# Reshaping a minibinder against a nuclear transport factor 2 family protein

The surface covered by this binder had three parts: a helix mixing hydrophobic and polar side chains, a neighboring stretch of largely hydrophobic strands, and a serine-rich loop. They belong to a nuclear transport factor 2 family protein from Alteromonadales, and the binder was a helical miniprotein of 69 residues. All structures here were modeled, so every effect on binding is a prediction, not a measurement.

Target sequence: MRAAILFILFTFSSQLLAETDTAKINKLFDSYMSKYNHYLQTGDLPTSPQLYTDTLMLMSSSSKPSVITQTQMNKQVQVFLTRLKEQGVSHVKWSKVSIHFLDKNIALVSNIAERYTQSGALFNKVGASYYVYLVDGEWKISAFAVHDAKNTLL

Starting binder: QSADEVSEEVREEVREFERELDEDDDPDLRDEIQDIRIQLFLMEAMGGFSDRQLRDFIEENRERLAARR

Computed backbone of the complex, before any changes:
């Protein structure tokens, strides 16, 4: 009896175990809006996943740059979302997202956040530019600037 | 022009209030002052709030901090 079964080898290099950094960064920003929308629907802000490094910098044209903790940011995001909900905002989404890798562990994400009322009307939109950092295999927001949506990088 | 855009006059009022916060050295107020800065950032920079809402926020926190001193 011949055992001659060994000679057709399709070796698949399985890439399914190696999620790309682009995919990981997209998941980070999807989680960001998922957490916001969960709060707007339920009044509960999920604690997972963590979006930020332990500290992060906030920037705008009218305020000095400020370094804060992720605990402070999460607390104040909940207050902010309560205020947006009181203004009639029911849903938020990204309308543009671009990712620019600066190094293996540093990327710049430029996007537009759109906010909508219950009726589906556009409430407002905001441009933001995020520095994200790879920490222990996970991408986290380490700084961001808020600016006019017209100045979003593509 | 968005109805939720903050005027340059109110942006200057925010900067003036932030200078007042910078001058406060009371360690017992440090965390509360930082919370106010973050709320100002979120309200002013990320939008969705009127000049009146920003002015009311500043006035309320000025009064609250003054009462704590």
């Amino acid at each position: 009896m011949r055992a001659a079964i060994l000679f057709i080898l399709f070796t698949f290099s399985s890439q399914l175990l190696a999620e790309t950094d682009t995919a990981k960064i997209n998941k980070l920003f999807d989680s960001y809006m998922s957490k916001y929308n969960h709060y707007l629907q339920t009044g509960d802000l999920p604690t997972s996943p963590q979006l930020y490094t332990d500290t992060l910098m906030l920037m705008s044209s009218s305020s000095k740059p400020s370094v804060i903790t992720q605990t402070q940011m999460n607390k104040q995001v909940q207050v902010f979302l309560t205020r947006l909900k009181e203004q009639g905002v029911s849903h938020v989404k990204w309308s543009k997202v671009s990712i620019h890798f600066l190094d293996k562990n540093i990327a710049l994400v430029s996007n537009i956040a759109e906010r909508y009322t219950q009726s589906g009307a556009l409430f407002n939109k905001v441009g933001a530019s995020y520095y994200v950092y790879l920490v222990d295999g996970e991408w986290k927001i380490s700084a961001f600037a808020v600016h006019d949506a017209k100045n979003t990088l593509l | 022009q968005s109805a939720d855009e903050v005027s340059e006059e109110v942006r200057e009022e925010v900067r003036e209030f932030e200078r007042e916060l910078d001058e406060d050295d009371d360690p017992d107020l440090r965390d509360e002052i930082q919370d106010i800065r973050i709320q100002l950032f979120l309200m002013e920079a990320m939008g969705g709030f009127s000049d009146r809402q920003l002015r009311d926020f500043i006035e309320e926190n000025r009064e609250r901090l003054a009462a704590r001193r």

The binder's second helix made most of the contacts. Its D35, I38, Q39, L42 and M43 lay along the target helix, which includes Q76, V79, F80 and R83, while its F41, A45 and M46 reached the strands. The binder's first helix faced the target loop, S60 to K64. Each mutant was made from the best design so far and compared with it.

## 1. D4L and M43R

Together, D4L and M43R ranked about the same as the starting design, which was kept. Near the binder's N terminus, position 4 traded contact with target N124 for F123. In the second helix, M43 had rested against target R83, and arginine put another positive charge there. That looked unfavorable, but the pair had no clear net cost.

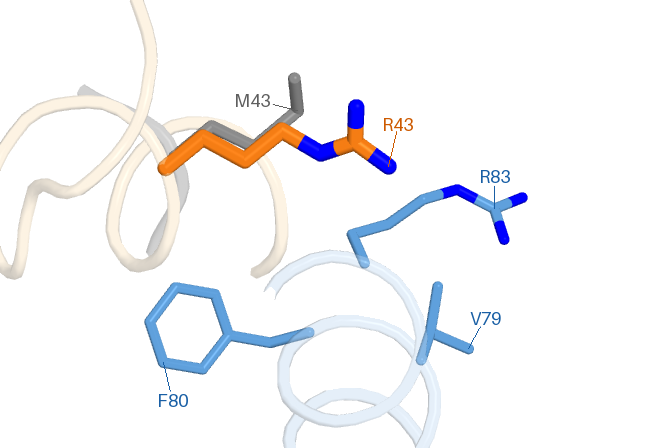
M43R beside target V79, F80 and R83, with the old side chain in gray, the new one in orange and target residues in blue. Each close-up shows one of several predicted models, with close polar atoms joined by dashes; some don't hold up in repeat predictions, and the text doesn't count them.

## 2. Q39L and E44D

Predicted affinity increased greatly with Q39L and E44D, both in the second helix. Binder Q39 had hydrogen-bonded to target Q76 and R83. Leucine gave up those bonds, stayed against target V79 and reached F80, while binder L42 gained contact with target V77. At position 44, the shorter aspartate preserved the hydrogen bond to target S62.

A better hydrophobic fit along the target helix seems the likeliest explanation, although this mutant could not separate the two mutations. Both were carried forward.

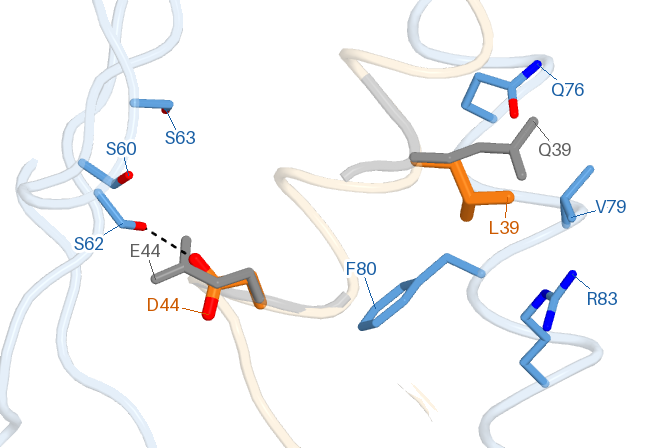
Q39L and E44D with target S62, Q76, V79, F80 and R83.

## 3. L39N

L39N ranked far worse than the best design so far, and leucine stayed. Asparagine restored hydrogen bonds to target Q76 and R83 but lost the packing against V79 and F80. Because binder D44 was unchanged, this comparison isolated position 39. Polar groups must shed water to bond with each other, so the bonds probably repaid less than covering the hydrophobic patch had.

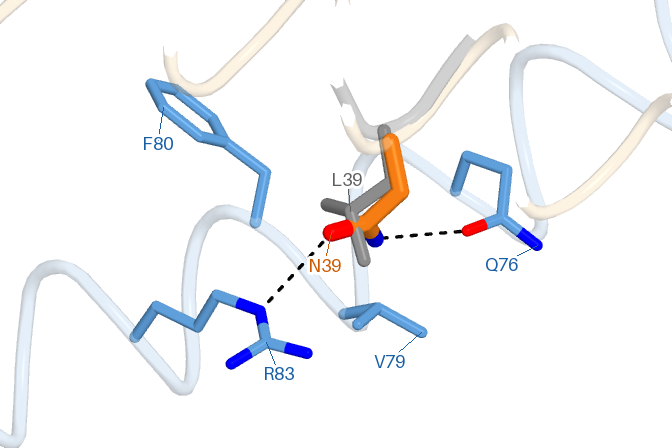
L39N among target Q76, V79, F80 and R83.

## 4. R11W

R11W left predicted affinity essentially unchanged and was not adopted. In the binder's first helix, arginine had only grazed target S62. Tryptophan lay against S61 and S62 and hydrogen-bonded to S61, yet this closer association with the target loop brought no evident benefit.

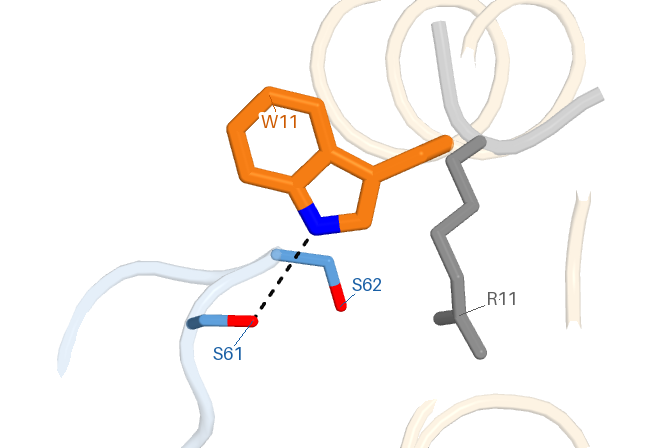
R11W next to target S61 and S62.

## 5. F41H

The F41H mutant underperformed in silico by a wide margin and was dropped. From the second helix, binder F41 had nestled among target L58, M59, S60, F144 and V146. Histidine still touched L58 and M59 and formed hydrogen bonds to S60 and S66, but it lost F144 and V146. A smaller, more polar ring apparently made a poor partner for these hydrophobic strand residues.

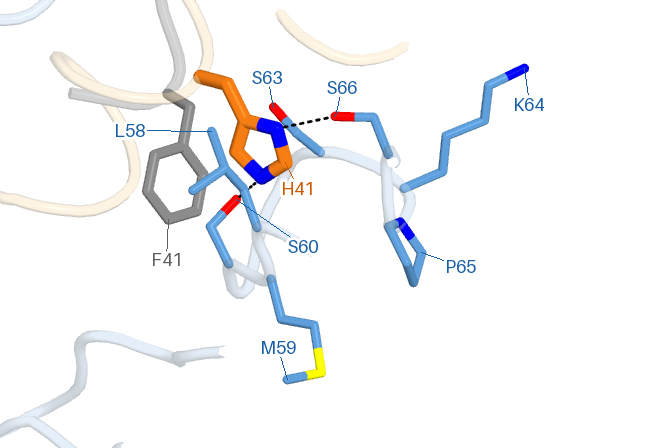
F41H with target L58, M59, S60, S63 and S66.

## 6. Q34L and I38T

Combining Q34L with I38T made little difference by the score, and neither was kept. In the second helix, position 34 exchanged a hydrogen bond to the backbone of target V67 for contact with Q72. Binder I38 had touched target I68, Q72 and Q76, whereas threonine reached only Q76. A gain at one position may have offset a loss at the other.

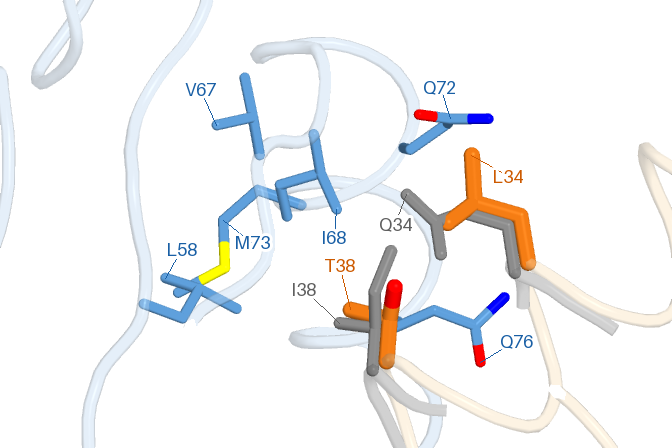
Q34L and I38T near target V67, I68, Q72 and Q76.

## 7. L39I and F41I

With L39I and F41I, predicted affinity decreased sharply, so both were discarded. Binder I39 touched target Q76 and V79 but missed F80. Binder I41 met target L58 and S63, losing M59, S60, F144 and V146. Both positions remained hydrophobic, which suggests that shape and reach mattered too, though the loss cannot be assigned to either mutation alone.

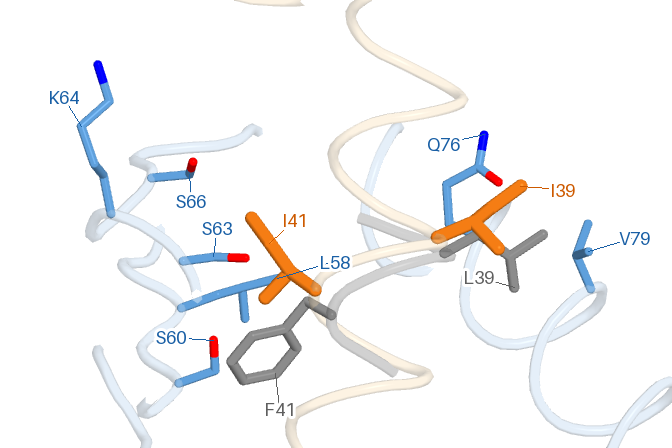
L39I and F41I with target L58, S63, Q76 and V79.

## 8. A45Y

A45Y was far inferior by the score and was set aside. The alanine, in the second helix, had touched target V146. Tyrosine added F80 and F144, a hydrogen bond to target Y32 and a backbone bond to R115. Meanwhile, binder L39 lost target F80 and binder L42 lost V77. The bulky ring probably made room for itself at the expense of the existing fit.

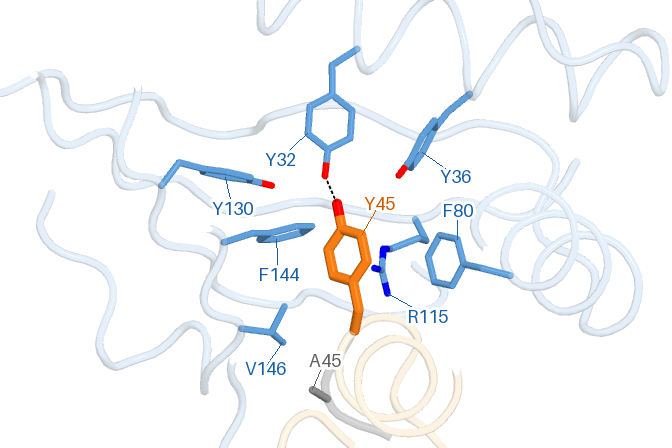
A45Y among target Y32, F80, R115, F144 and V146.

## 9. D22W and G47N

The mutant carrying D22W and G47N ranked worse and went no further. In the first helix, tryptophan replaced a salt bridge to target K64 with packing against K64 and S66. In the loop after the second helix, asparagine made a backbone hydrogen bond to target R115, which glycine had only brushed. Losing either the charge pair or glycine's backbone freedom could have been responsible.

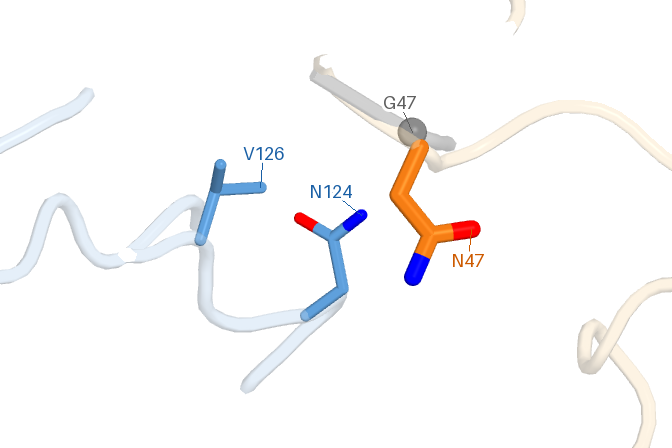
G47N beside target N124 and V126.

## 10. A45M

A45M was expected to reduce affinity greatly, so alanine remained. Methionine kept target V146 and extended to Y36 and F80, but binder L39 and L42 again lost target F80 and V77, respectively. Tyrosine and methionine differ in chemistry and flexibility, so their shared effect pointed to size as the likely problem.

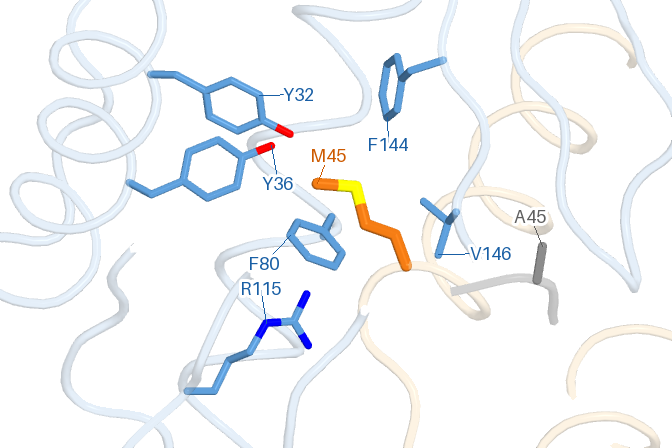
A45M with target Y36, F80, R115 and V146, the old binder overlaid on the new pose.

## 11. M46E

In silico, M46E performed on a par with the best design so far, which stayed in place. At the end of the second helix, glutamate retained methionine's contacts with target F80 and V146 and its backbone bond to R115. It added a salt bridge to R115 and a backbone bond to N124. The cost of partly burying a charge may have canceled those gains.

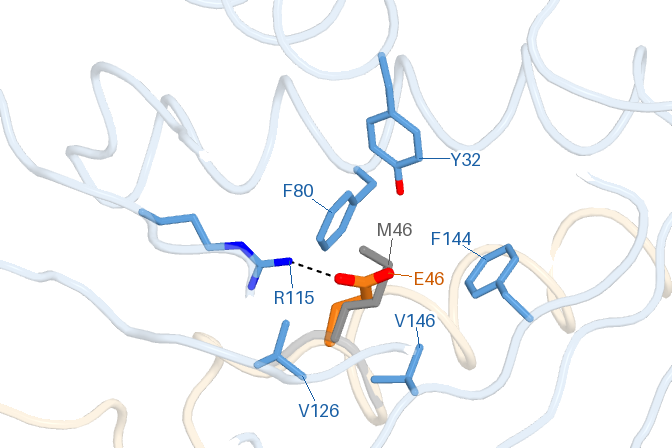
M46E near target F80, R115 and V146.

## 12. E18N

E18N outperformed the best design so far in silico and was carried forward alongside Q39L and E44D. In the first helix, glutamate had leaned against target S63. Asparagine kept that contact and hydrogen-bonded to the backbone of S62, so a short, neutral amide may suit this loop better. Elsewhere, binder G47 gained a backbone bond to target R115, while binder D22 lost its salt bridge to K64.

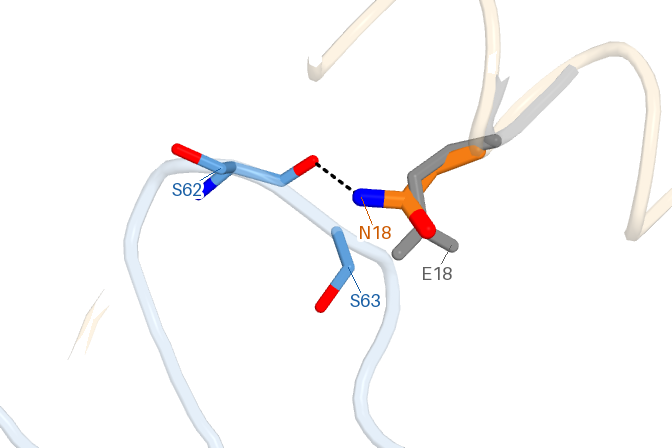
E18N next to target S62 and S63.

## 13. R15Q and F49N

Pairing R15Q with F49N caused a large decrease in predicted affinity, and neither was retained. Binder R15, in the first helix, had bonded to the backbone of target S61 and touched S62. Binder F49, in the loop after the second helix, had sat against target F80, R83, L84 and Q87. Neither replacement held a lasting contact, and the binder shifted, suggesting that one or both original residues helped to anchor it.

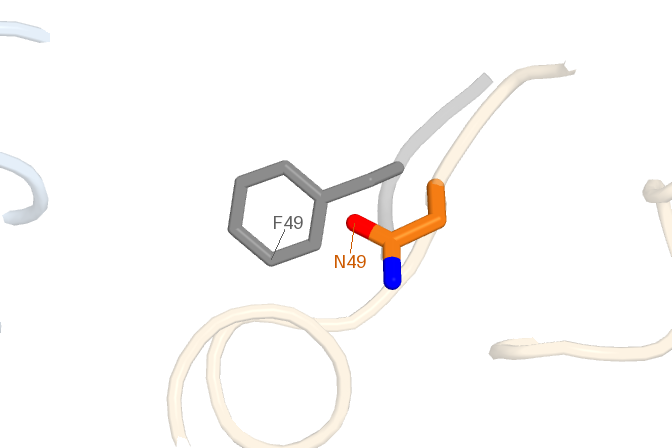
F49N with the old binder overlaid on the new pose and no target residue near enough to draw.

## 14. S2L

S2L ranked far worse and was rejected. At the binder's N terminus, serine had only skimmed target F123 and N124, and leucine made similarly faint contact with D148. The binder nevertheless moved, and its R15, N18 and D35 lost packing against target S62, S63 and Q76, respectively. The contacts at position 2 did not explain so large an effect.

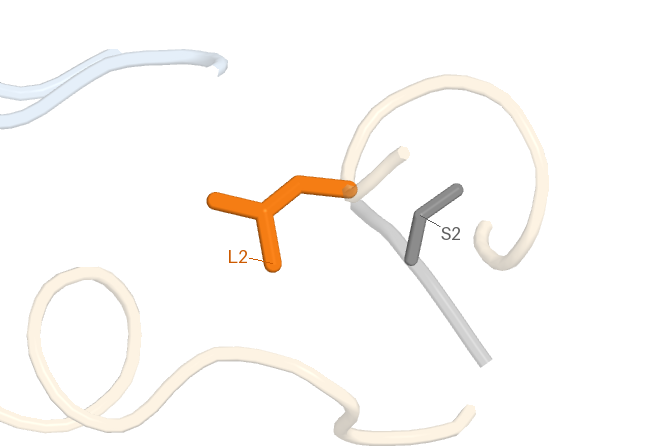
S2L with the old binder superimposed on the new pose and no target residue within drawing range.

## 15. R30A

R30A was expected to leave affinity about where it was, and arginine was kept. Neither side chain at this second-helix position had any persistent contact with the target, consistent with a site outside the interface.

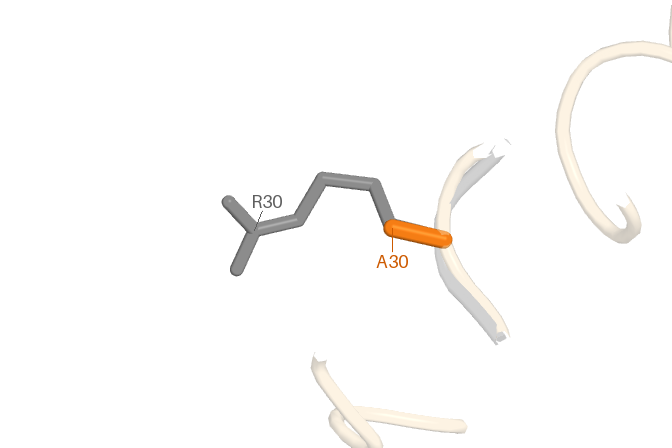
R30A, with no target residue close enough to appear.

## 16. L39E and L42F

The combination of L39E and L42F was inferior by the score and was not taken forward. Binder E39 kept target V79 and formed a salt bridge with R83, but lost F80. Binder F42 added target M73 to leucine's contacts with Q76, V77 and F80, while binder D35 lost its hold on Q76. Uncovering F80 or crowding the helix could each have contributed.

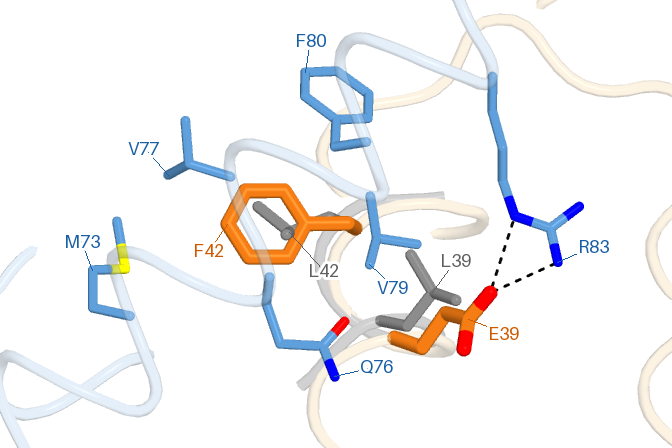
L39E and L42F along target M73, Q76, V77, V79, F80 and R83.

## 17. F57R

Predicted affinity decreased with F57R, so phenylalanine stayed. Its ring, in the binder's third helix, had rested against target R83. Arginine placed a positive charge there instead, making repulsion a plausible cause. Binder G47 also lost its backbone bond to target R115.

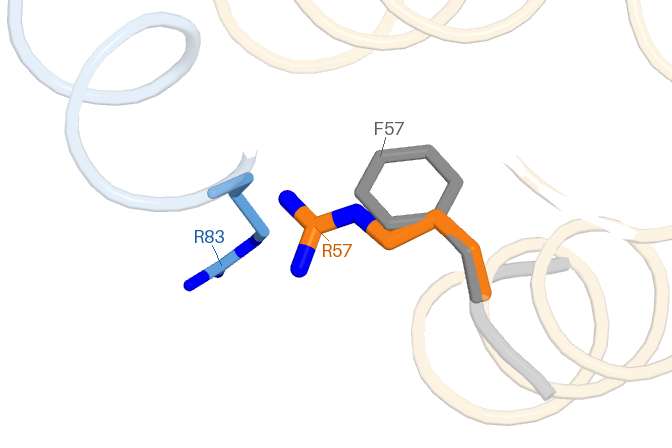
F57R beside target R83.

## 18. D22Y and F49N

D22Y with F49N underperformed heavily in silico, and both were left out. Binder D22 had been only marginally in touch with target K64, and tyrosine found no stable partner. Asparagine at position 49 again gave up the target helix as the binder shifted. Both mutants containing F49N fared similarly, which implicates the missing ring, although that mutation was never tested alone.

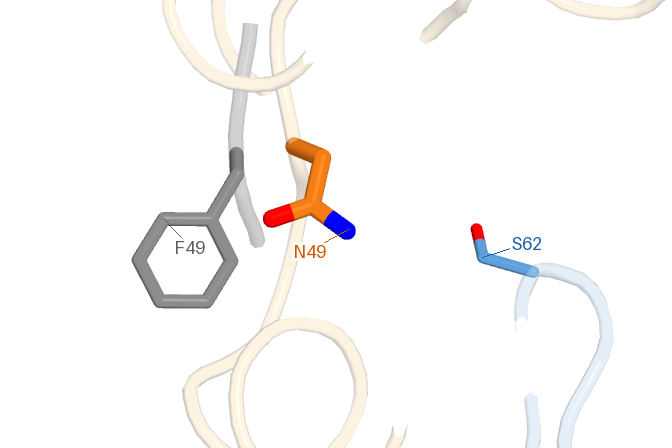
F49N near target S62, with the old binder overlaid on the new pose.

## What this target wants from a binder

The best design overall was mutant 12, carrying E18N, Q39L and E44D. It ranked far better than the starting design, and its interface was predicted with confidence.

Final binder: QSADEVSEEVREEVREFNRELDEDDDPDLRDEIQDIRILLFLMDAMGGFSDRQLRDFIEENRERLAARR

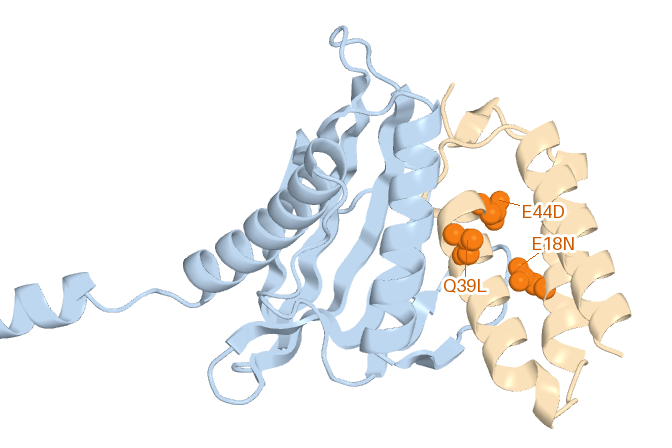
The final complex, with the target in pale blue, the binder in pale orange and the side chains from E18N, Q39L and E44D as orange spheres.

The predictions favored a closely fitted hydrophobic face on the binder's second helix: leucine at 39 over target V79 and F80, phenylalanine at 41 reaching F144 and V146, and a small alanine at 45. Binder L42 and F49 extended that coverage along the target helix, though they were changed only in double mutants.

Around this core, the models preferred asparagine to glutamate at binder position 18, facing the serine-rich loop, and phenylalanine to arginine at 57, beside target R83. Binder R15 and D44 also bonded to the loop, and D35 paired with target K75, but their individual value was not isolated.

The predictions argued against polar replacements at 39 and 41, bulk at 45, positive charge at 57, leucine at 2 and probably the loss of F49. Added hydrogen bonds and salt bridges did not rescue predicted affinity when the central hydrophobic packing was disturbed.